The target was a DUF2507 domain-containing protein from Bacillaceae.

Target sequence: MVRETNQFGYDLIRNDVLKDVLGKEHDSILYWIGKSLARKYPTSTIEELISFFEEANWGLLSRTKEKKNMQMFELTGPWMVKGDERCYQLEAGFLAQQLESWYNCIAGATYSAKKQVIHITVELDRKDQII

Starting minibinder sequence: SSFMDLKLSIVRDELSNYGISEFRLQIALMQIVGMSKKEAKKNAKAIYDEMKALSGQLTQKQLVERAVDHFRDFLQ

Predicted complex (target, then binder):
Amino acid sequence: MVRETNQFGYDLIRNDVLKDVLGKEHDSILYWIGKSLARKYPTSTIEELISFFEEANWGLLSRTKEKKNMQMFELTGPWMVKGDERCYQLEAGFLAQQLESWYNCIAGATYSAKKQVIHITVELDRKDQII
Amino acid sequence: SSFMDLKLSIVRDELSNYGISEFRLQIALMQIVGMSKKEAKKNAKAIYDEMKALSGQLTQKQLVERAVDHFRDFLQ
């Protein structure tokens, strides 16, 4: 079955080309590339963020928890099947930077994959002192 | 490859452009070095306390380079 041209081309770059170029450092560098992308493509609302994920073919994003110092998101997509080996550090870094901008604080994100759903946790630090 | 240098440049740029903070150090330790959250919290506090103690004696650039040296040590 031939997939849509956009999806296959994206998957080729995302899953194969980036891994080959970045090698062992792929996951760690990808997080910071995600932060860089968020600075280039800022969002102001959850709706804009969800739209960006759809337009970028990153999947269907939903926020499942919103607390003062932590937010949780779920990410789904048709490629997230058994054997999916994609690294979601790109999305994690992007989310962290967007929330930093929305709340004018420092944020960090981590993720885990469970039952073909990607769970992203973004911690917010509003008390951090800067030197 | 020069990926070590790229990782260190990411740390340097983050700290230079956005400042040195305990949480930013923690996140960088987790995401650049791959440190567990518990270990990253501990090391970030130690590095931050060192930077704070030296902040009256060193320039911002010197403080950033001192912090980058800590990351270099962890990555080796």

All structures and effects on binding described here were computed, not measured.

The first variant was Ile32Trp, in the binder's second helix, where isoleucine rested against target Trp32. In simulations of the complex, it was predicted to bind less favorably than the starting design, which remained the baseline. The new ring reached target Ser28 and Ile29 as well, but binder Glu14 and Gln31 lost contact with target Trp32, and Gln31 lost its hydrogen bond to the target's Ala109 backbone. The added bulk probably displaced useful neighbors.

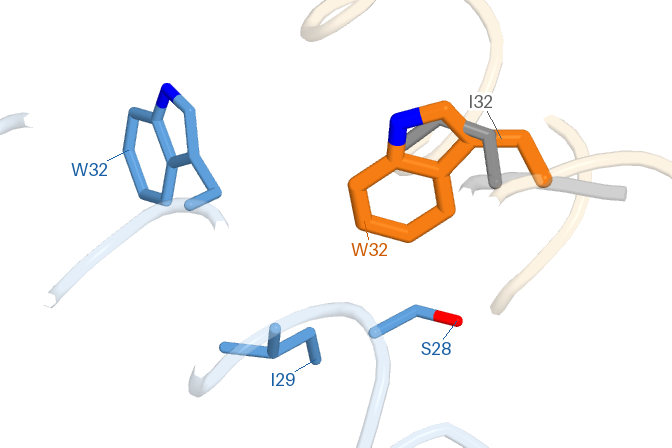
Ile32Trp beside target Ser28, Ile29 and Trp32, with the old side chain in gray, the new one in orange and target residues in blue. Only one of the repeated predictions is pictured each time, with dashes for its possible hydrogen bonds; a bond that most other predictions lack is treated as absent in the text.

Lys52Ile changed a third-helix residue that only grazed target Ile131. When it was introduced, predicted binding held steady. Isoleucine settled against Ile131, but that extra nonpolar contact apparently mattered little, and the swap was not kept.

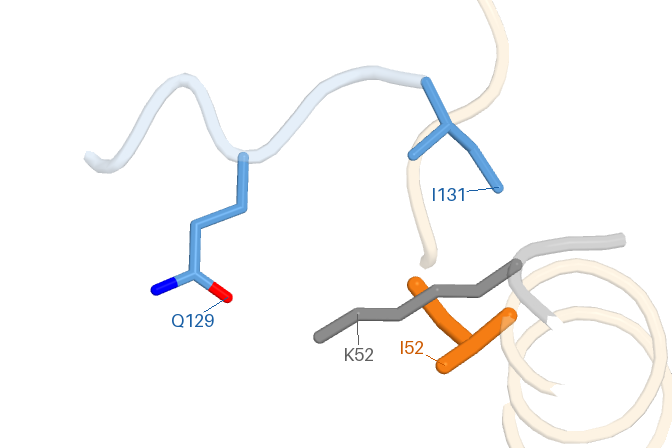
Lys52Ile with target Gln129 and Ile131.

Glu14Asp shortened a first-helix side chain that lay against target Trp32 and formed a salt bridge with target Arg39. The swap reduced predicted affinity. Aspartate still touched Trp32, but the salt bridge disappeared, as did binder Tyr18's hydrogen bond to Arg39. The charge was unchanged, so glutamate's reach probably mattered.

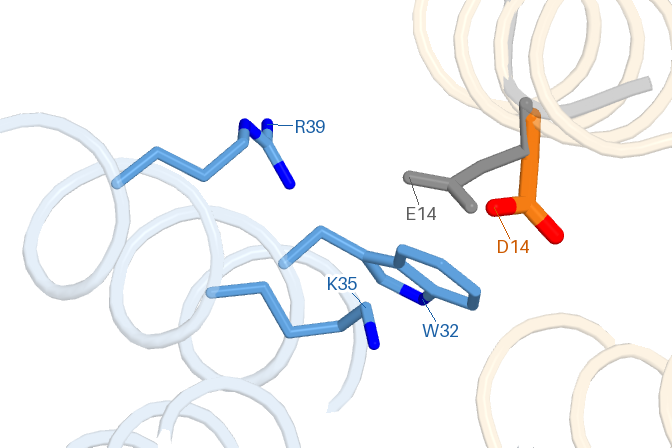
Glu14Asp with target Trp32, Lys35 and Arg39.

Glu22Val + Gln31Ala altered the second helix. The backbone of Glu22 hydrogen-bonded to target Asp128, while Gln31 lay against target Tyr31 and Trp32 and bonded to Gln89 and the Ala109 backbone. Binding was expected to fall far below the baseline. No reliable bound arrangement emerged. Removing glutamine's contacts was a plausible cause, although neither swap was tested alone.

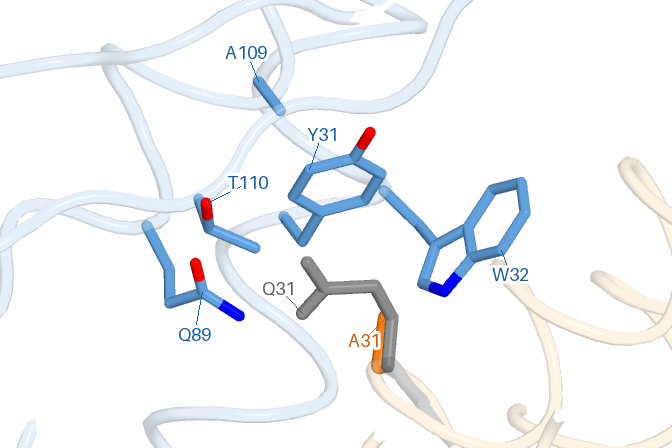
Gln31Ala with target Tyr31, Trp32, Gln89 and Ala109.

Glu14Ala removed most of the side chain that met target Trp32 and Arg39. According to the prediction, it made the binder far worse at holding the target. The complex could not be modelled with confidence, but alanine offered neither charge nor reach, which may explain why it cost more than aspartate.

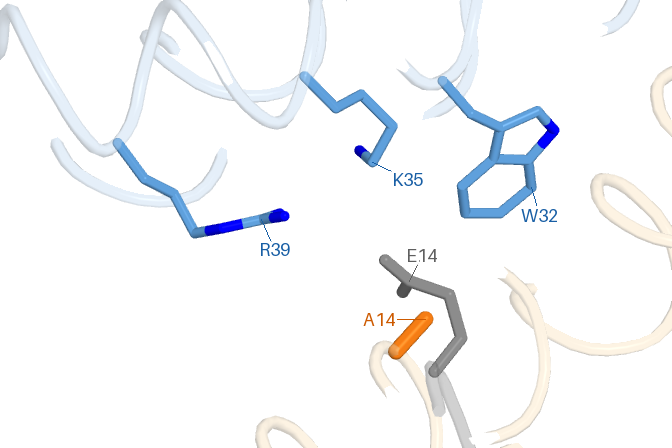
Glu14Ala with target Trp32, Lys35 and Arg39.

Leu6Ile reshaped a first-helix residue that leaned on target Ile29. In simulations, the variant was predicted to bind about as favorably as the baseline, and it was set aside. Isoleucine made no persistent target contact, suggesting that leucine's contribution was modest.

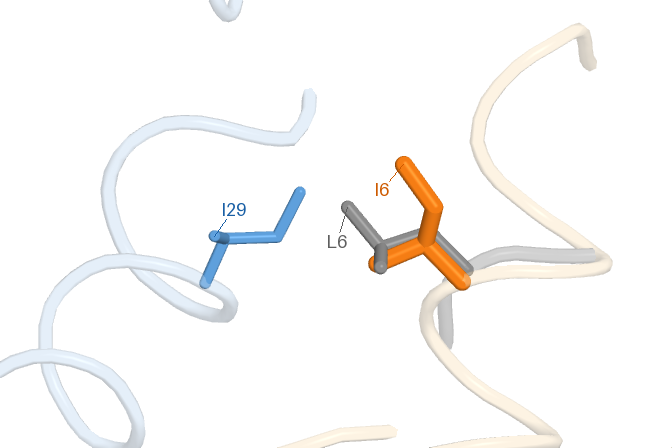
Leu6Ile with target Ile29.

Phe23Arg + Lys37Met came next. Phe23, in the second helix, covered target strand residues Ile106, Ala107, Glu123 and Asp125, while Lys37, in the third, formed a salt bridge with Glu123. With both swaps introduced, predicted binding declined. Arginine kept the position's backbone bond to target Asp128 and touched Ile106, Asp125 and Asp128, but lost Ala107 and Glu123. Methionine found no lasting partner. Losing either the flat ring or the salt bridge could have been responsible.

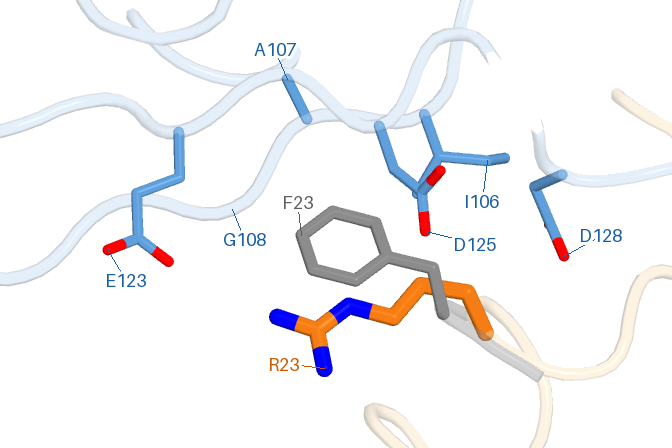
Phe23Arg with target Ile106, Ala107, Glu123, Asp125 and Asp128.

Ser21Arg + Ile27Met replaced a loop serine, which hydrogen-bonded to target Asp128 and touched Ile130, and a second-helix isoleucine seated against target Tyr31 and Gly108. The pair reduced computed affinity. Arginine gave up Asp128 but spread across target Ile106, Lys127, Gln129 and Ile130 and formed a salt bridge with Asp125. Methionine kept only Gly108. The new contacts apparently failed to repay the losses, though the cost could not be assigned to either swap.

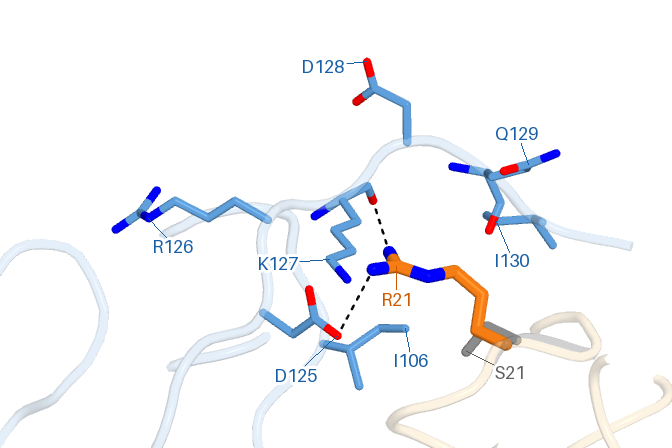
Ser21Arg with target Ile106 and the stretch from Asp125 to Ile130.

Phe23Trp enlarged the ring that lay across target Ile106, Ala107, Glu123 and Asp125. Binding was expected to decrease sharply relative to the baseline. There was no trustworthy placement from which to read contacts, but tryptophan may have been too large for a site that accommodated phenylalanine.

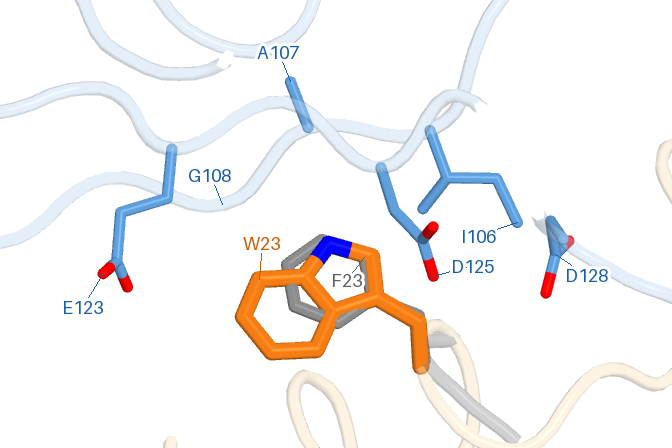
Phe23Trp with target Ile106, Ala107, Glu123 and Asp125.

Lys37Arg exchanged the binder's salt-bridge partner for target Glu123. According to the prediction, the binder became no better or worse at holding the target. Arginine formed the same bridge, so either positive side chain seemed adequate. The starting design was still the baseline.

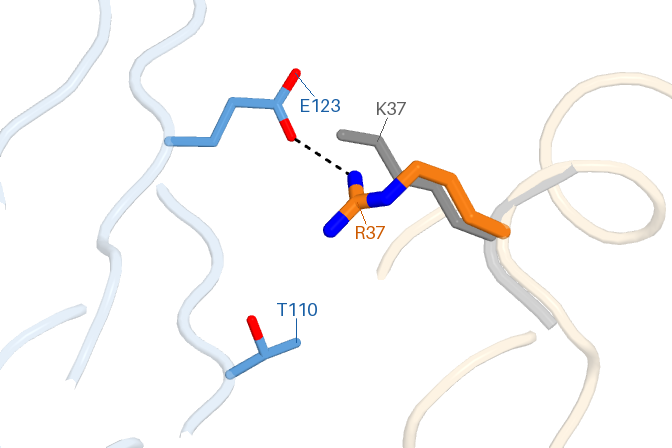
Lys37Arg with target Thr110 and Glu123.

Lys7Gln removed the charge from a first-helix residue that lay along target Glu25 and formed a salt bridge with it. In simulations, this variant was predicted to bind more favorably, and it became the baseline. Glutamine stayed against Glu25 and added a hydrogen bond to target Ser28, while binder Phe3 gained contact with target Val21. Exposed salt bridges often contribute little, and the shorter amide may have let the helices sit together more snugly.

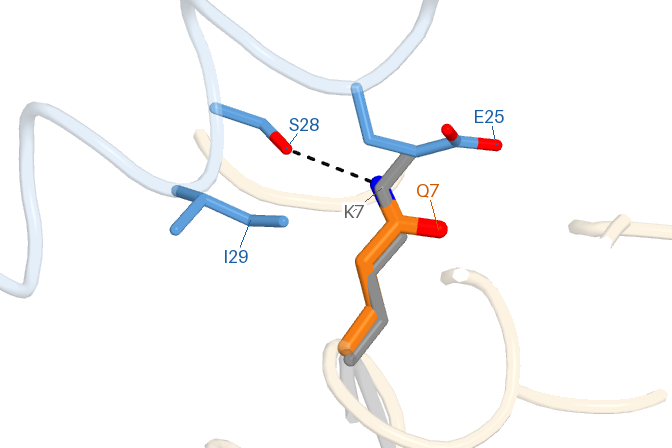
Lys7Gln with target Glu25, Ser28 and Ile29.

Asp5Pro + Gln31His changed a first-helix residue with no stable target contact, along with the glutamine that engaged target Tyr31, Trp32, Gln89 and Ala109. When the pair was introduced, predicted binding improved, and both swaps joined the baseline. Histidine preserved glutamine's contacts, and its backbone gained a hydrogen bond to target Ser28. A ring able to hydrogen-bond plausibly suited this partly aromatic, partly polar site. Proline made no lasting contact but could have influenced the start of its helix, so the credit remained unresolved.

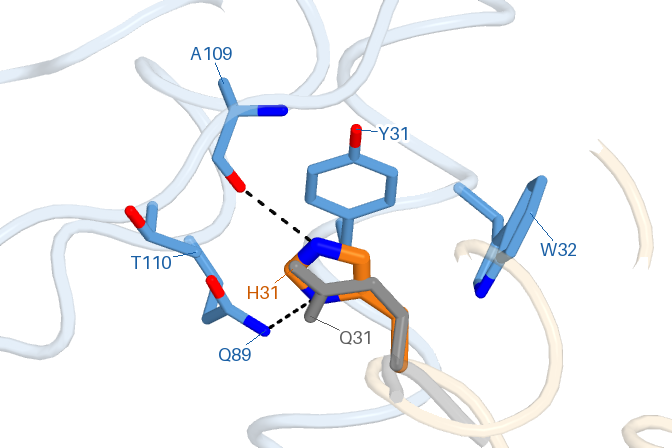
Gln31His with target Tyr31, Trp32, Gln89 and Ala109.

Ser21Gly deleted the loop side chain that bonded to target Asp128 and touched Ile130. The swap lowered predicted affinity and was dropped. Glycine only brushed target Asp128, Gln129 and Ile130, although binder Tyr48 gained a hydrogen bond to the Gln129 backbone. Glycine's flexibility may have made the loop costlier to hold in place.

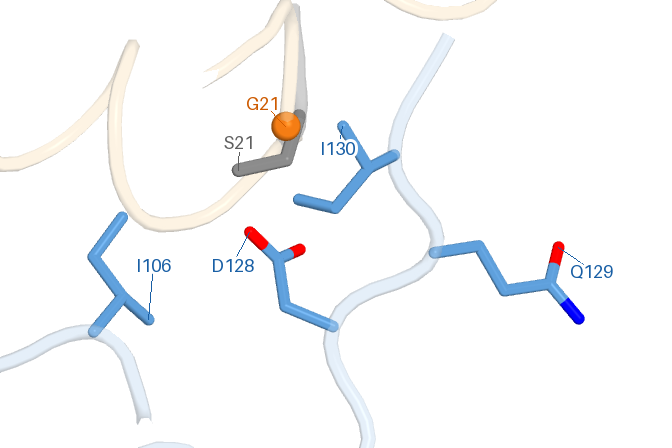
Ser21Gly with target Ile106, Asp128, Gln129 and Ile130.

Ser21Ala took only the hydroxyl from the same serine beside target Asp128 and Ile130. Binding was expected to increase, and this variant became the baseline. Like glycine, alanine merely skimmed the target, and binder Tyr48 again bonded to the target's Gln129 backbone, so contacts did not explain the opposite outcomes. A methyl group may have restrained the loop while avoiding the cost of stripping water from a hydroxyl.

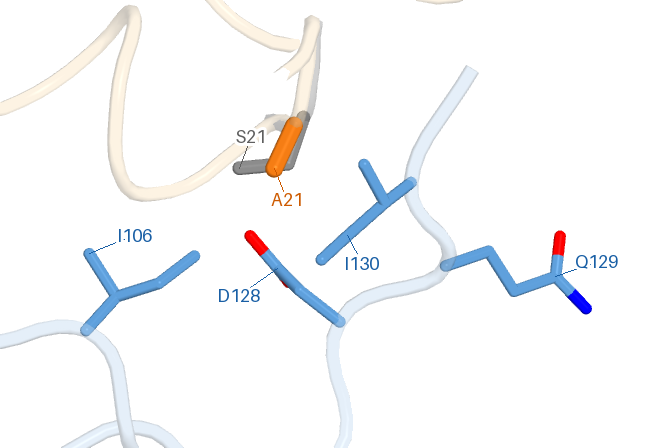
Ser21Ala with target Ile106, Asp128, Gln129 and Ile130.

Tyr18Arg replaced a first-helix tyrosine that rested on target Arg39 and hydrogen-bonded to it. In simulations, the variant was predicted to bind about as favorably as the baseline, and it was not adopted. Arginine formed a salt bridge with target Glu100 but sat near the positive Arg39, so gains and losses probably cancelled.

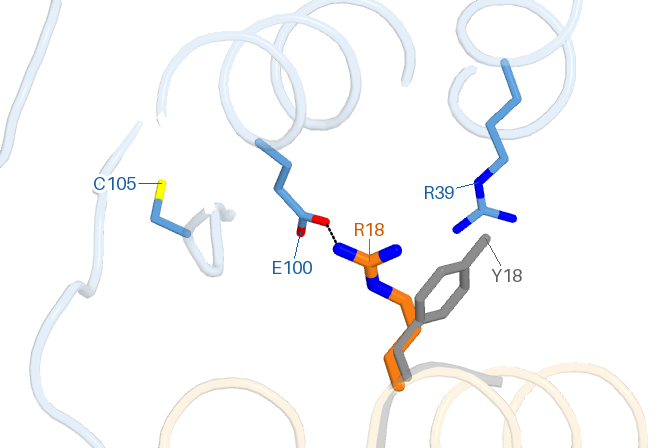
Tyr18Arg with target Arg39, Glu100 and Cys105.

Ile20Arg changed a loop residue whose backbone hydrogen-bonded to that of target Ile131. With the swap in place, predicted binding held level, and isoleucine was retained. Arginine preserved the backbone pairing, lay against Ile131 and added its own bond to that residue's backbone, while binder Gln60 lost its bond there. This looked like an even trade.

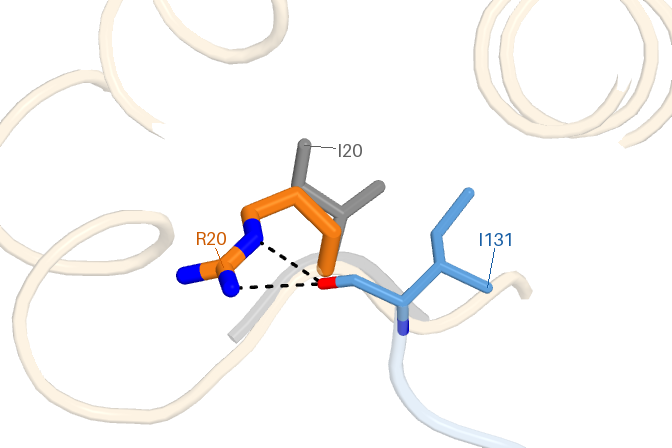
Ile20Arg with target Ile131.

Glu14Arg + Ala28Phe reversed the charge facing target Arg39 and enlarged a second-helix alanine. Both original residues touched target Trp32. According to the prediction, the pair made the binder worse at holding the target. Phenylalanine still met Trp32, but arginine left it and placed a positive charge near Arg39, which lost its bond to binder Tyr18. Losing the salt bridge fitted the earlier results at position 14, though phenylalanine's bulk could also have contributed.

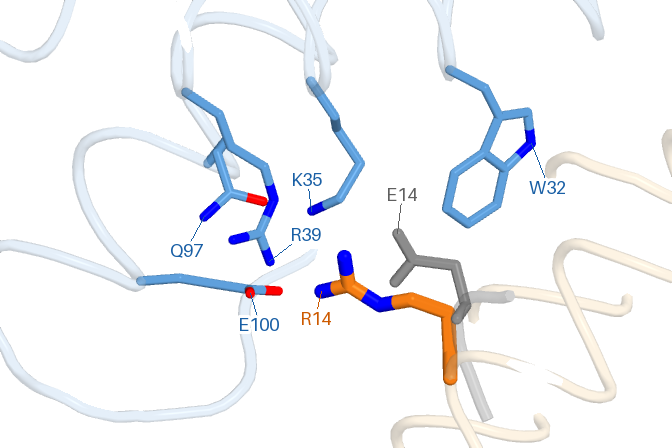
Glu14Arg with target Trp32, Lys35, Arg39, Gln97 and Glu100.

His31Glu put an acid where histidine met target Tyr31 and Trp32 and bonded to Ser28, Gln89 and Ala109. The swap reduced modelled affinity. Glutamate kept all of these except the bond to the Ala109 backbone, while binder Gln7 lost target Glu25 and Ser28, and binder Phe3 lost target Val21. Unlike glutamine and histidine, a charged glutamate side chain could not donate a hydrogen bond, which was a likely reason.

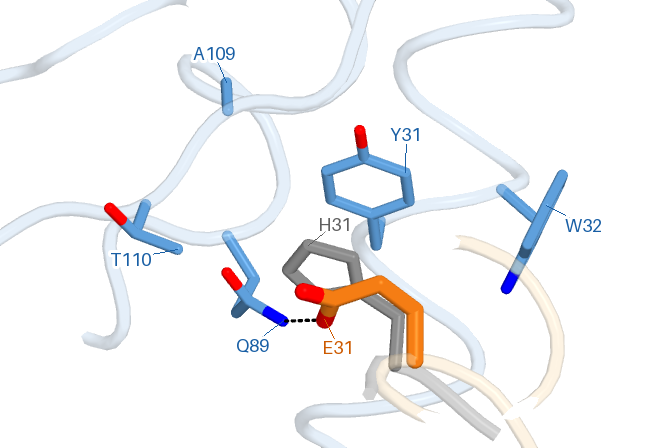
His31Glu with target Tyr31, Trp32, Gln89 and Ala109.

Arg24Gln neutralized a second-helix residue that leaned on target Ile106. Binding was expected to drop far below the baseline. Glutamine still touched Ile106, but binder Glu22 now sat near the like-charged target Asp128, and binder Phe3 lost target Val21, Leu22 and Glu25. The local contact did not explain so large a loss. Arginine may have offset the nearby acids and helped keep the binder aligned.

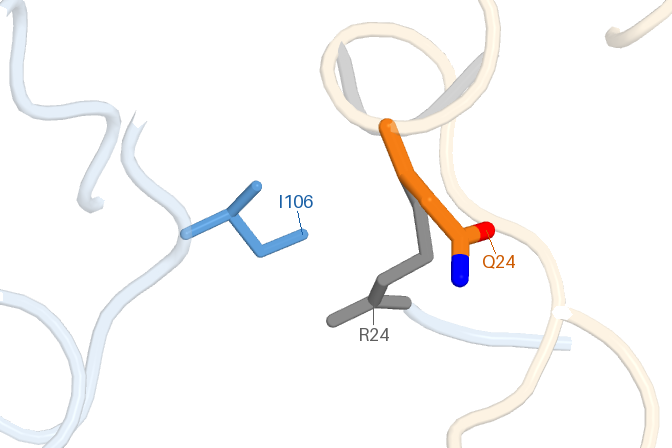
Arg24Gln with target Ile106.

The best design overall carried Asp5Pro + Lys7Gln + Ser21Ala + Gln31His. It was predicted to bind far better than the starting design, and its interface was modelled with confidence.

Final sequence: SSFMPLQLSIVRDELSNYGIAEFRLQIALMHIVGMSKKEAKKNAKAIYDEMKALSGQLTQKQLVERAVDHFRDFLQ

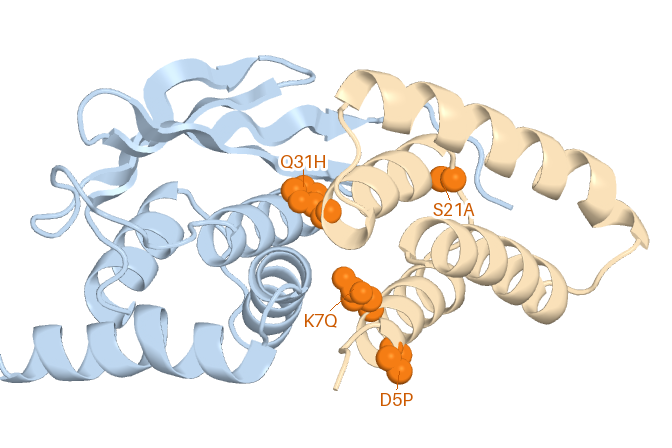
The final complex, with the target in pale blue, the binder in pale orange and the side chains that differ from the start as orange spheres.

Taken together, the predictions favored a binder that surrounded target Trp32 without crowding it, using binder Ile10, Glu14, Ala28, His31 and Ile32. Position 14 did best with an acid long enough to reach target Arg39. Position 31 appeared to need a side chain that could lie against the target's aromatic rings and donate a hydrogen bond to its Ala109 backbone, as histidine or glutamine could. Over the target's strands, the predictions favored binder Phe23 and a positive Arg24. They also preferred a neutral amide at position 7, facing target Glu25 and Ser28, and alanine at loop position 21.

Binder positions 6, 18, 20, 37 and 52 each tolerated the single swap tried, without predicted gain. The changes to avoid were tryptophan at 23 or 32, a shorter side chain at 14, glycine at 21, glutamine at 24 and glutamate at 31. Arginine at 14, 21 or 23 and alanine at 31 were also disfavored, though only tested alongside another swap. Extra contacts at one position were a poor guide to predicted binding, especially when they came at the expense of contacts elsewhere.